Designing a minibinder for a DUF4406 domain-containing protein

The target is a DUF4406 domain-containing protein, or one domain of it: MDIKKIYISGKITGLPVREAIAKFRSAAEKIRRFGFEPVSPFDNGLPLEADWAEHIGKDISLLLRCDAIYLLDDYEKSEGARIELCIALHRRMPVFMNVRPKLGFFSVQTFEDYDKEKV

The starting binder: MNLEEMIIKLAKNMLENGEDAFFFIIYSPSGKPYAIVIFINDGKITFEVYDYDDKRLVMVLSSKDAEEFRRALRRLLE

Modelled complex:
């Protein structure tokens, strides 16, 4: 399987806008440094104030054209990100995320609530 | 770039830039899901590979040589 485009998934709703933008931009820069094309929900072509249903619909469209999903560490606290992960898993898209080494990564990252030290 | 190459590139970046751990979910050609954790311990990169469905540890490899990881991943994925 060839990997070119990677969708960035994480919490947006409920965060200060500048914080959310910076978080996704930092992830995009990392993805580009590795030689991939990042795809961000902030570039979905909708105005920032469009309703949640319009955003998630467009974001799923972007995701389905990507080869892998990159999860931000706050994805569990985002309904949109959890929906996106569910779709990626159903479609057998590779998933990856940057994690902290000592937190029992496998069972916590894929199924359950994070303990607070993952932040 | 293929998935194996991506994982190796990330592992090399971790060694060079003093980095993070990464977690992956990947699929064999038969569709079997694996979870992989990559982290640095004592200046070596460690791969822990789990069967995704039953969470059983399948393989652990700790090395300074990225080519060892490439060979191991290749065997895992076909």
């Amino acid at each position: 399987m060839d990997i070119k485009k990677i969708y960035i998934s994480g919490k947006i709703t409920g965060l200060p806008v500048r914080e959310a933008i910076a978080k996704f931009r930092s992830a995009a820069e990392k993805i580009r440094r590795f030689g991939f094309e990042p795809v961000s929900p902030f570039d979905n072509g909708l105005p920032l104030e469009a309703d949640w249903a319009e955003h998630i619909g467009k974001d799923i469209s972007l995701l389905l054209r990507c080869d892998a999903i990159y999860l931000l560490d706050d994805y569990e606290k985002s309904e949109g990100a959890r929906i996106e992960l569910c779709i990626a898993l159903h479609r057998r898209m590779p998933v990856f995320m940057n994690v902290r080494p000592k937190l029992g990564f496998f069972s916590v990252q894929t199924f359950e609530d994070y303990d607070k030290e993952k932040v | 770039m293929n998935l194996e190459e991506m994982i190796i590139k990330l592992a090399k970046n971790m060694l060079e830039n003093g980095e993070d751990a990464f977690f992956f979910i990947i699929y064999s050609p038969s569709g079997k899901p694996y979870a992989i954790v990559i982290f640095i311990n004592d200046g070596k990169i460690t791969f822990e590979v789990y069967d995704y469905d039953d969470k059983r540890l399948v393989m652990v490899l700790s090395s300074k040589d990225a080519e060892e990881f490439r060979r191991a991943l290749r065997r895992l994925l076909e």

All structures and binding effects described here are predicted by computation, and none has been measured.

1. What happens when two binder tyrosines are exchanged, through Y27V and Y52E? Prediction: the variant comes out far behind its parent, the starting design. On the binder's first strand, V27 still meets target R92 and also reaches F106. Loop residue E52 gives up the tyrosine's contact with target F111, instead touching F106 and hydrogen bonding to the backbone of G104 and F105. The binder shifts, and its A21 loses a backbone hydrogen bond to target V99, which may outweigh the gains.

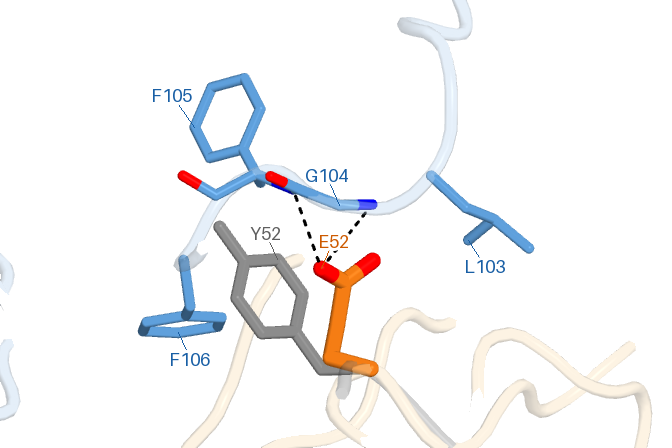
Y52E with the parent overlaid on the new pose, showing the old side chain in gray, the new in orange, and target L103, G104, F105 and F106 in blue. Throughout, dashed lines are the polar contacts of just the one model drawn; the text goes by what most predictions agree on, which may be fewer bonds.

2. How does the binder fare with L3Y and D20L? Prediction: the pair is damaging. In the first helix, Y3 keeps the leucine's contact with target P94 and adds target I3, while loop position 20 has no lasting contact in either form. The binder moves and its F23 leaves target V99, a possible cost of fitting the larger ring.

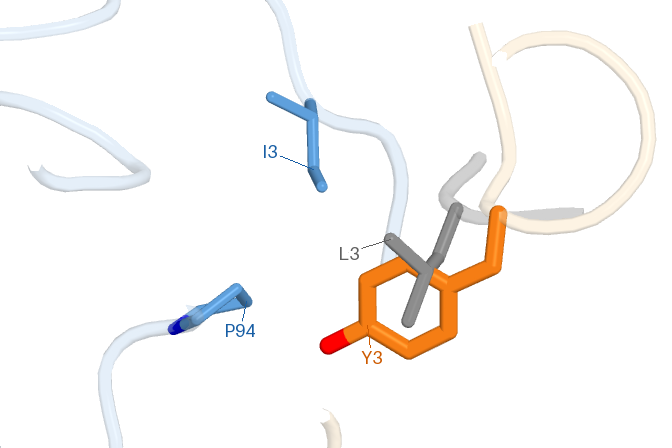
L3Y beside target I3 and P94.

3. Does E48N, on the binder's third strand, make a difference? Prediction: it is tolerated, finishing about level with the parent, which is retained. Neither glutamate nor asparagine engages the target steadily, so the negative charge seems to matter little here.

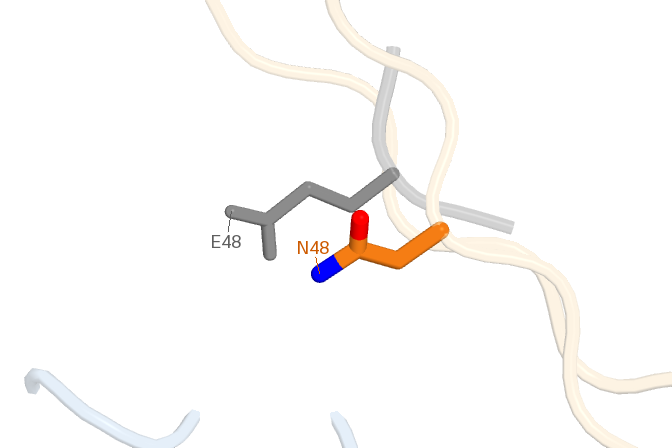
E48N, with no target residue near enough to draw.

4. What does F22L do on the first strand? Prediction: this variant comes out ahead and becomes the parent. The phenylalanine rests against target F96, M97 and N98, whereas leucine only grazes M97, N98 and V99. The binder resettles, and its Y27 gains a hydrogen bond to the backbone of target L89. A smaller side chain may let the whole strand sit more comfortably, even with less local contact.

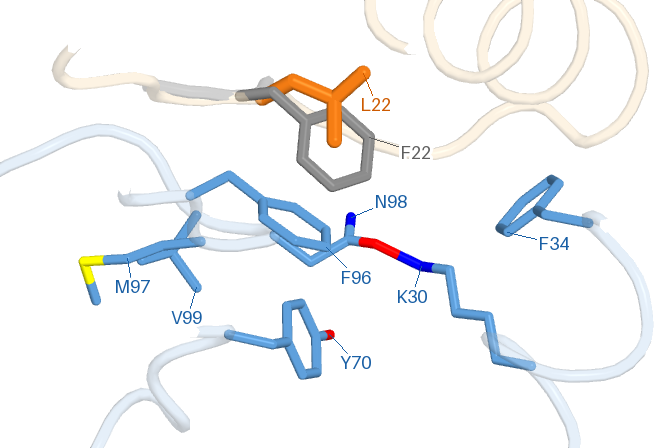
F22L among target residues including F96, M97, N98 and V99.

5. What follows from combining F24R, V37I and R75Q? Prediction: the combination is severely damaging, and no reliable bound arrangement emerges. In the parent, binder F24 lies against target F96, while V37 and R75 make no stable contact. Putting a charge in place of an aromatic partner is the likeliest cause, although the replacements are not tested separately.

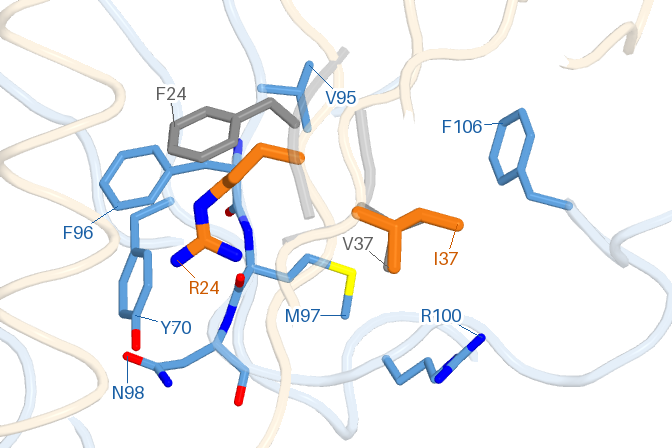
F24R and V37I overlaid on the parent's pose, near target V95, F96, M97 and F106.

6. How does a methionine, E48M, suit the third strand? Prediction: it comes out behind the parent. Unlike the glutamate, M48 reaches target F111 and Y114, but binder A21 loses its backbone hydrogen bond to target N98. Since asparagine is tolerated here in the earlier parent, the trouble probably lies in accommodating methionine more than in removing the charge.

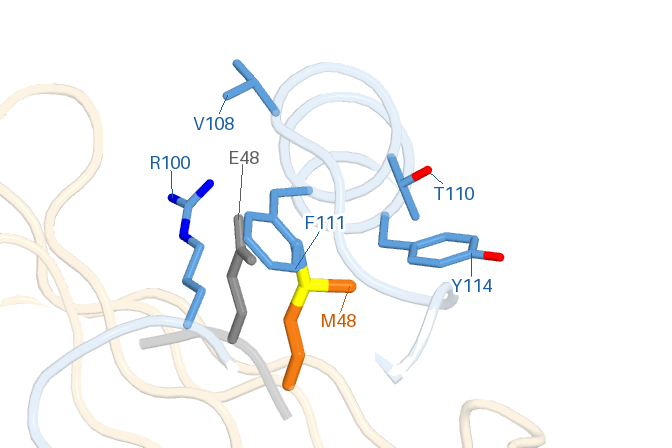
E48M with target V108, T110, F111 and Y114.

7. What is the effect of F23L on the first strand? Prediction: the variant falls far behind. Leucine preserves the backbone hydrogen bond to target M97 and the contacts with M97 and F106, but loses target F105. The binder also shifts, breaking the bond from its A21 to target N98. Hydrophobic character alone appears insufficient, and the broad phenyl ring may be needed to span this surface.

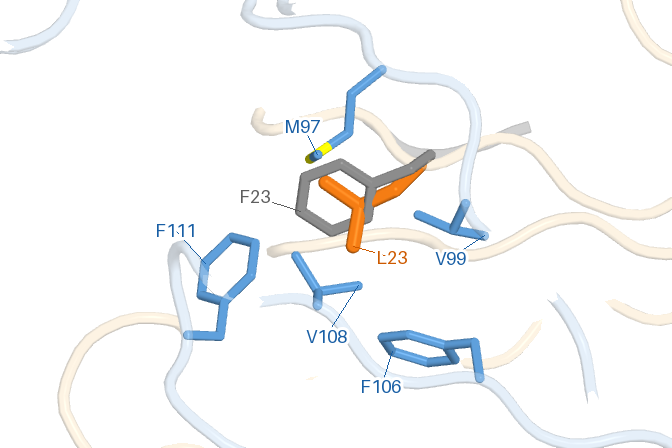
F23L with the parent overlaid on the new pose, near target M97, V99 and F106.

8. How do Y27W, Y52R and V60R perform together? Prediction: they are advantageous, and all three enter the parent. W27 trades the tyrosine's hydrogen bond for a broad contact with target L89, R92 and M93. Where Y52 only brushes target L89, R52 forms a salt bridge with target D115, touches E112 and hydrogen bonds to the backbone of F111. Binder position 60 stays out of the interface, while F23 and I25 gain target F111 as the pose adjusts. Both the larger ring and a positive charge near acidic residues are plausible contributors.

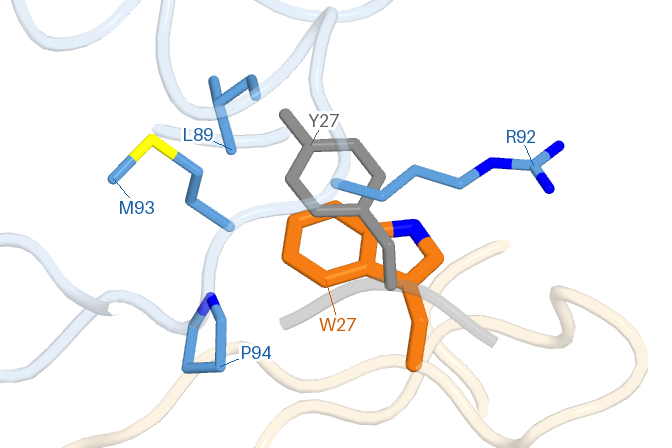
Y27W against target L89, R92, M93 and P94.

9. What comes of pairing N2G with F23H? Prediction: a large setback relative to the parent. H23 holds the backbone bond to target M97 and finds S107, but loses the phenylalanine's contacts with target V99, V108 and F111. G2 gives up only faint contacts, yet neighboring binder M1 comes away from target D2, I3 and F36. A more polar ring, a more flexible terminus or both could be responsible.

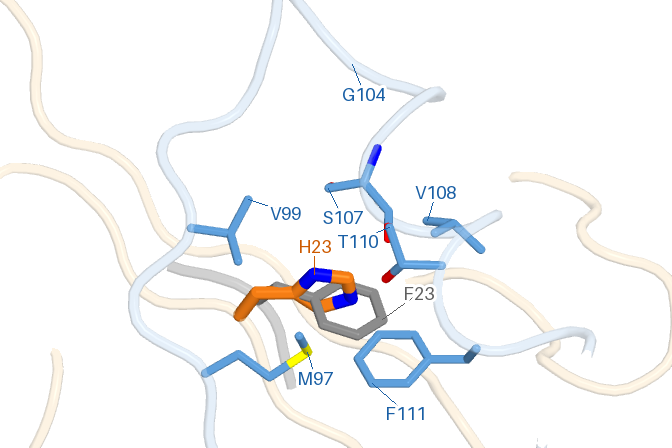
F23H with target M97, V99, S107, V108 and F111.

10. Where do M1K and V37T leave the binder? Prediction: behind the parent. Binder M1 makes backbone hydrogen bonds with target D2 and I3 and leans on F36, and lysine keeps none of these. On the second strand, T37 loses just a glancing contact with target G104. Methionine's nonpolar side chain may hold the terminal backbone where it can pair with the target.

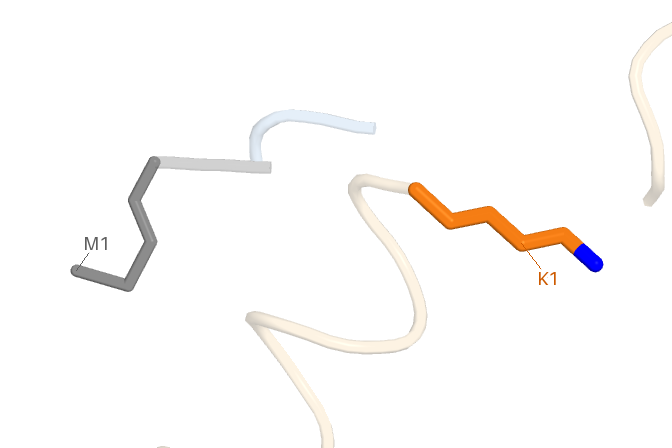
M1K with the parent overlaid on the new pose and no target residue close enough to show.

11. What if F24I, W27V and G31A arrive together? Prediction: they are strongly damaging. Binder I24 still meets target F96, and position 31 remains marginal, but V27 retains only target R92, losing L89 and M93. The binder shifts, and its M1 and L3 lose target F36 and P94, respectively. Shrinking two aromatic residues on one strand may unsettle the whole interface.

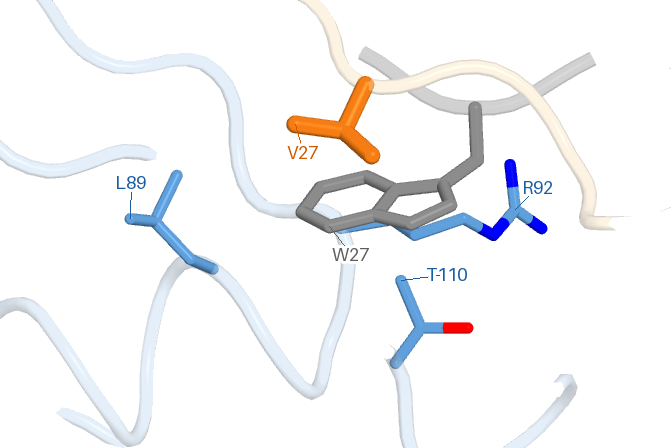
W27V with the parent overlaid on the new pose, beside target L89, R92 and T110.

12. What does W27V do alone? Prediction: it comes out far behind, with no dependable placement on the target. This variant isolates position 27, where tryptophan covers target L89, R92 and M93. Valine is probably too short for that patch, which fits the poor showing of both earlier variants containing it.

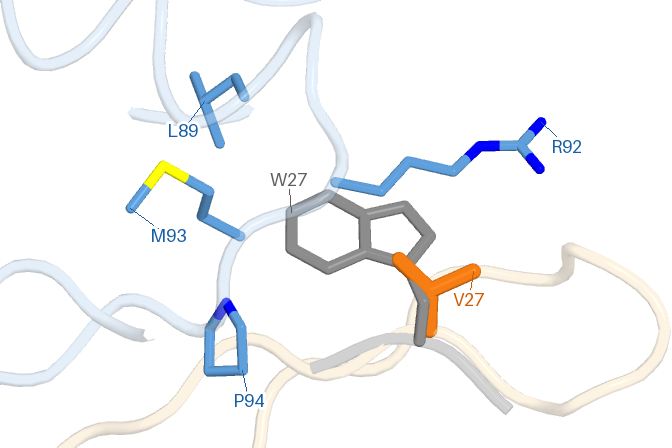
W27V overlaid on the parent's pose, with target L89, R92, M93 and P94.

13. How does the set L3E, N17T and D20N compare? Prediction: it is heavily damaging. E3 still touches target P94, N20 still touches target P101, and T17 newly skims target R33. Elsewhere, binder F23 and I25 lose their packing against target M97 and L89, though other contacts form. A charge beside the nonpolar proline may be unfavorable, but the contacts do not clearly explain so large a drop.

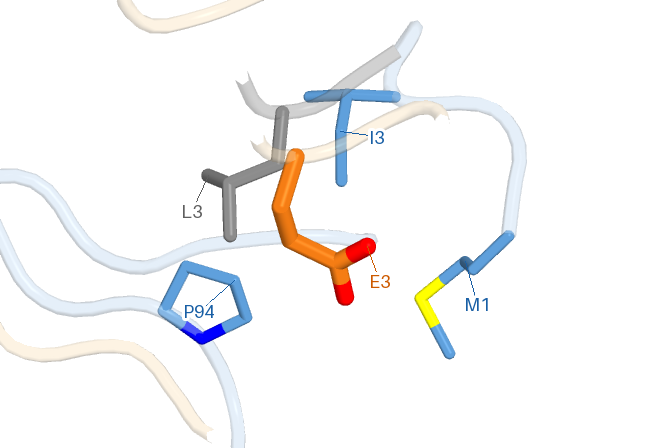
L3E near target M1, I3 and P94.

14. What results from N13L with I25F? Prediction: the variant lands behind its parent. In the first helix, L13 keeps target F34 and adds K30. On the first strand, F25 keeps the isoleucine's contacts, including the backbone bond to target V95, and adds target D115. Binder R52, however, loses its hydrogen bond to target F111, so the bulkier ring may be crowding that area.

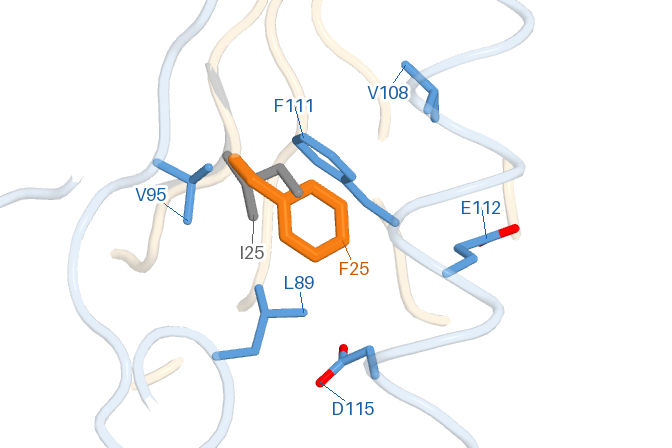
I25F with target L89, V95, F111 and D115.

15. How does the interface respond to L10R and E48Q? Prediction: the pair is very damaging. Binder L10 sits against target F34 and F96, while arginine keeps only F34. Q48 loses a slight contact with target F105, and binder M1 loses its bond to target D2. A charge introduced between aromatic rings is the more likely culprit, given that a similar amide at position 48 is tolerated in variant 3.

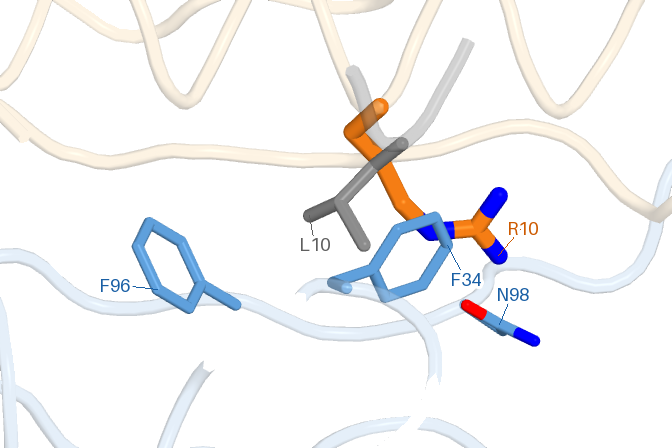
L10R beside target F34, F96 and N98.

16. What do F24V and K55I bring? Prediction: the variant finishes far behind. V24 still reaches target F96, though with a much smaller side chain. I55 loses the lysine's hydrogen bond to target Q109 and salt bridge to E112, and the bridge from binder R52 to target D115 also disappears. Either the missing ring or the lost polar contacts could account for the result.

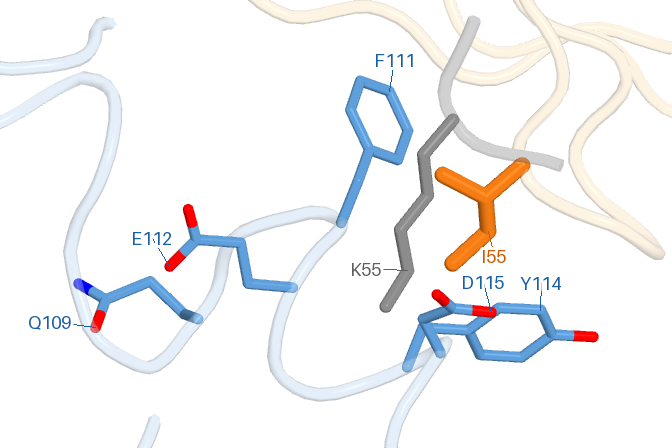
K55I with target Q109, E112 and D115.

17. What is the outcome of N2I, A21W and R52V? Prediction: together they are damaging. W21 spreads across target N98, V99, R100 and P101 but lacks the alanine's backbone bond to V99. V52 exchanges the arginine's polar contacts for target F106, I2 makes no lasting contact, and binder M1 detaches as the pose shifts. The added surface apparently fails to repay the lost hydrogen bonds and salt bridge.

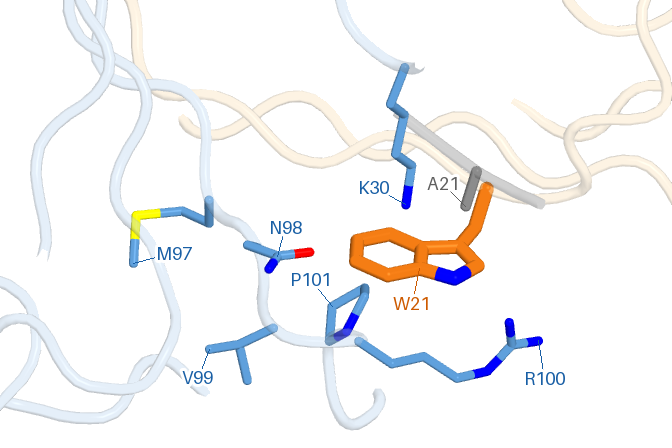
A21W with the parent overlaid on the new pose, near target N98, V99, R100 and P101.

18. How do the loop replacements A21P and K55G fare? Prediction: the variant comes out ahead, and both are kept. P21 retains the backbone bond to target V99 but not the alanine's packing there, and G55 gives up target Q109 and E112. The contacts do not explain the gain, though proline might stiffen one loop while glycine eases a turn in the other. Because K55 appears dispensable, F24V becomes the stronger suspect in variant 16.

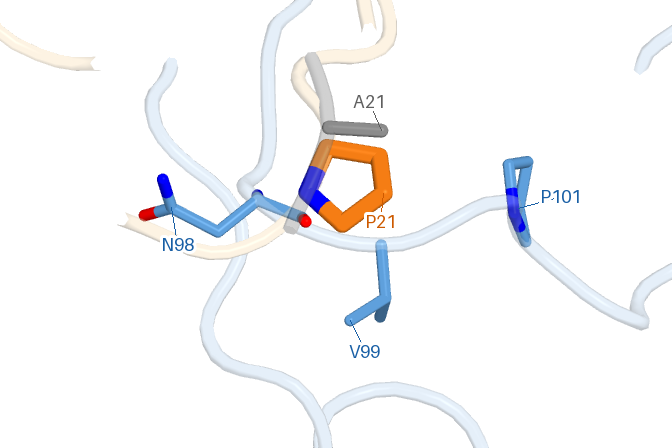
A21P with target N98, V99 and P101.

The best design carries F22L, Y27W, Y52R, V60R, A21P and K55G. It comes out far ahead of the start in the prediction, with a confidently modelled interface.

Its sequence: MNLEEMIIKLAKNMLENGEDPLFFIIWSPSGKPYAIVIFINDGKITFEVYDRDDGRLVMRLSSKDAEEFRRALRRLLE

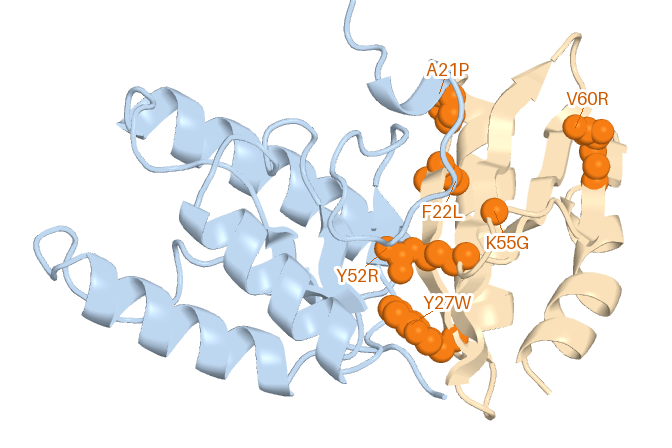
The final complex, with the target in pale blue, the binder in pale orange and side chains that differ from the start as orange spheres.

The predictions favor a binder that pairs its backbone with the target's, through hydrogen bonds from binder positions 21, 23 and 25 to target V99, M97 and V95. Along this stretch they prefer a compact residue at 21, leucine over phenylalanine at 22, phenylalanine at 23, and probably phenylalanine at 24 and isoleucine at 25. Position 27 calls for a large aromatic side chain, with tryptophan covering target L89, R92 and M93.

They also favor keeping binder M1, L3, M6 and L10 nonpolar against the patch formed by target I3, F34, F36, P94 and F96. The salt bridges from binder positions 52 and 55 look less central, as neither persists in the final interface. The changes to avoid, on these predictions, are smaller side chains at binder positions 23, 24 and 27, and probably charges at 1, 3, 10 and 24, each tested only alongside other replacements. Extra bulk that gains contacts at the expense of existing hydrogen bonds also tends to come out behind.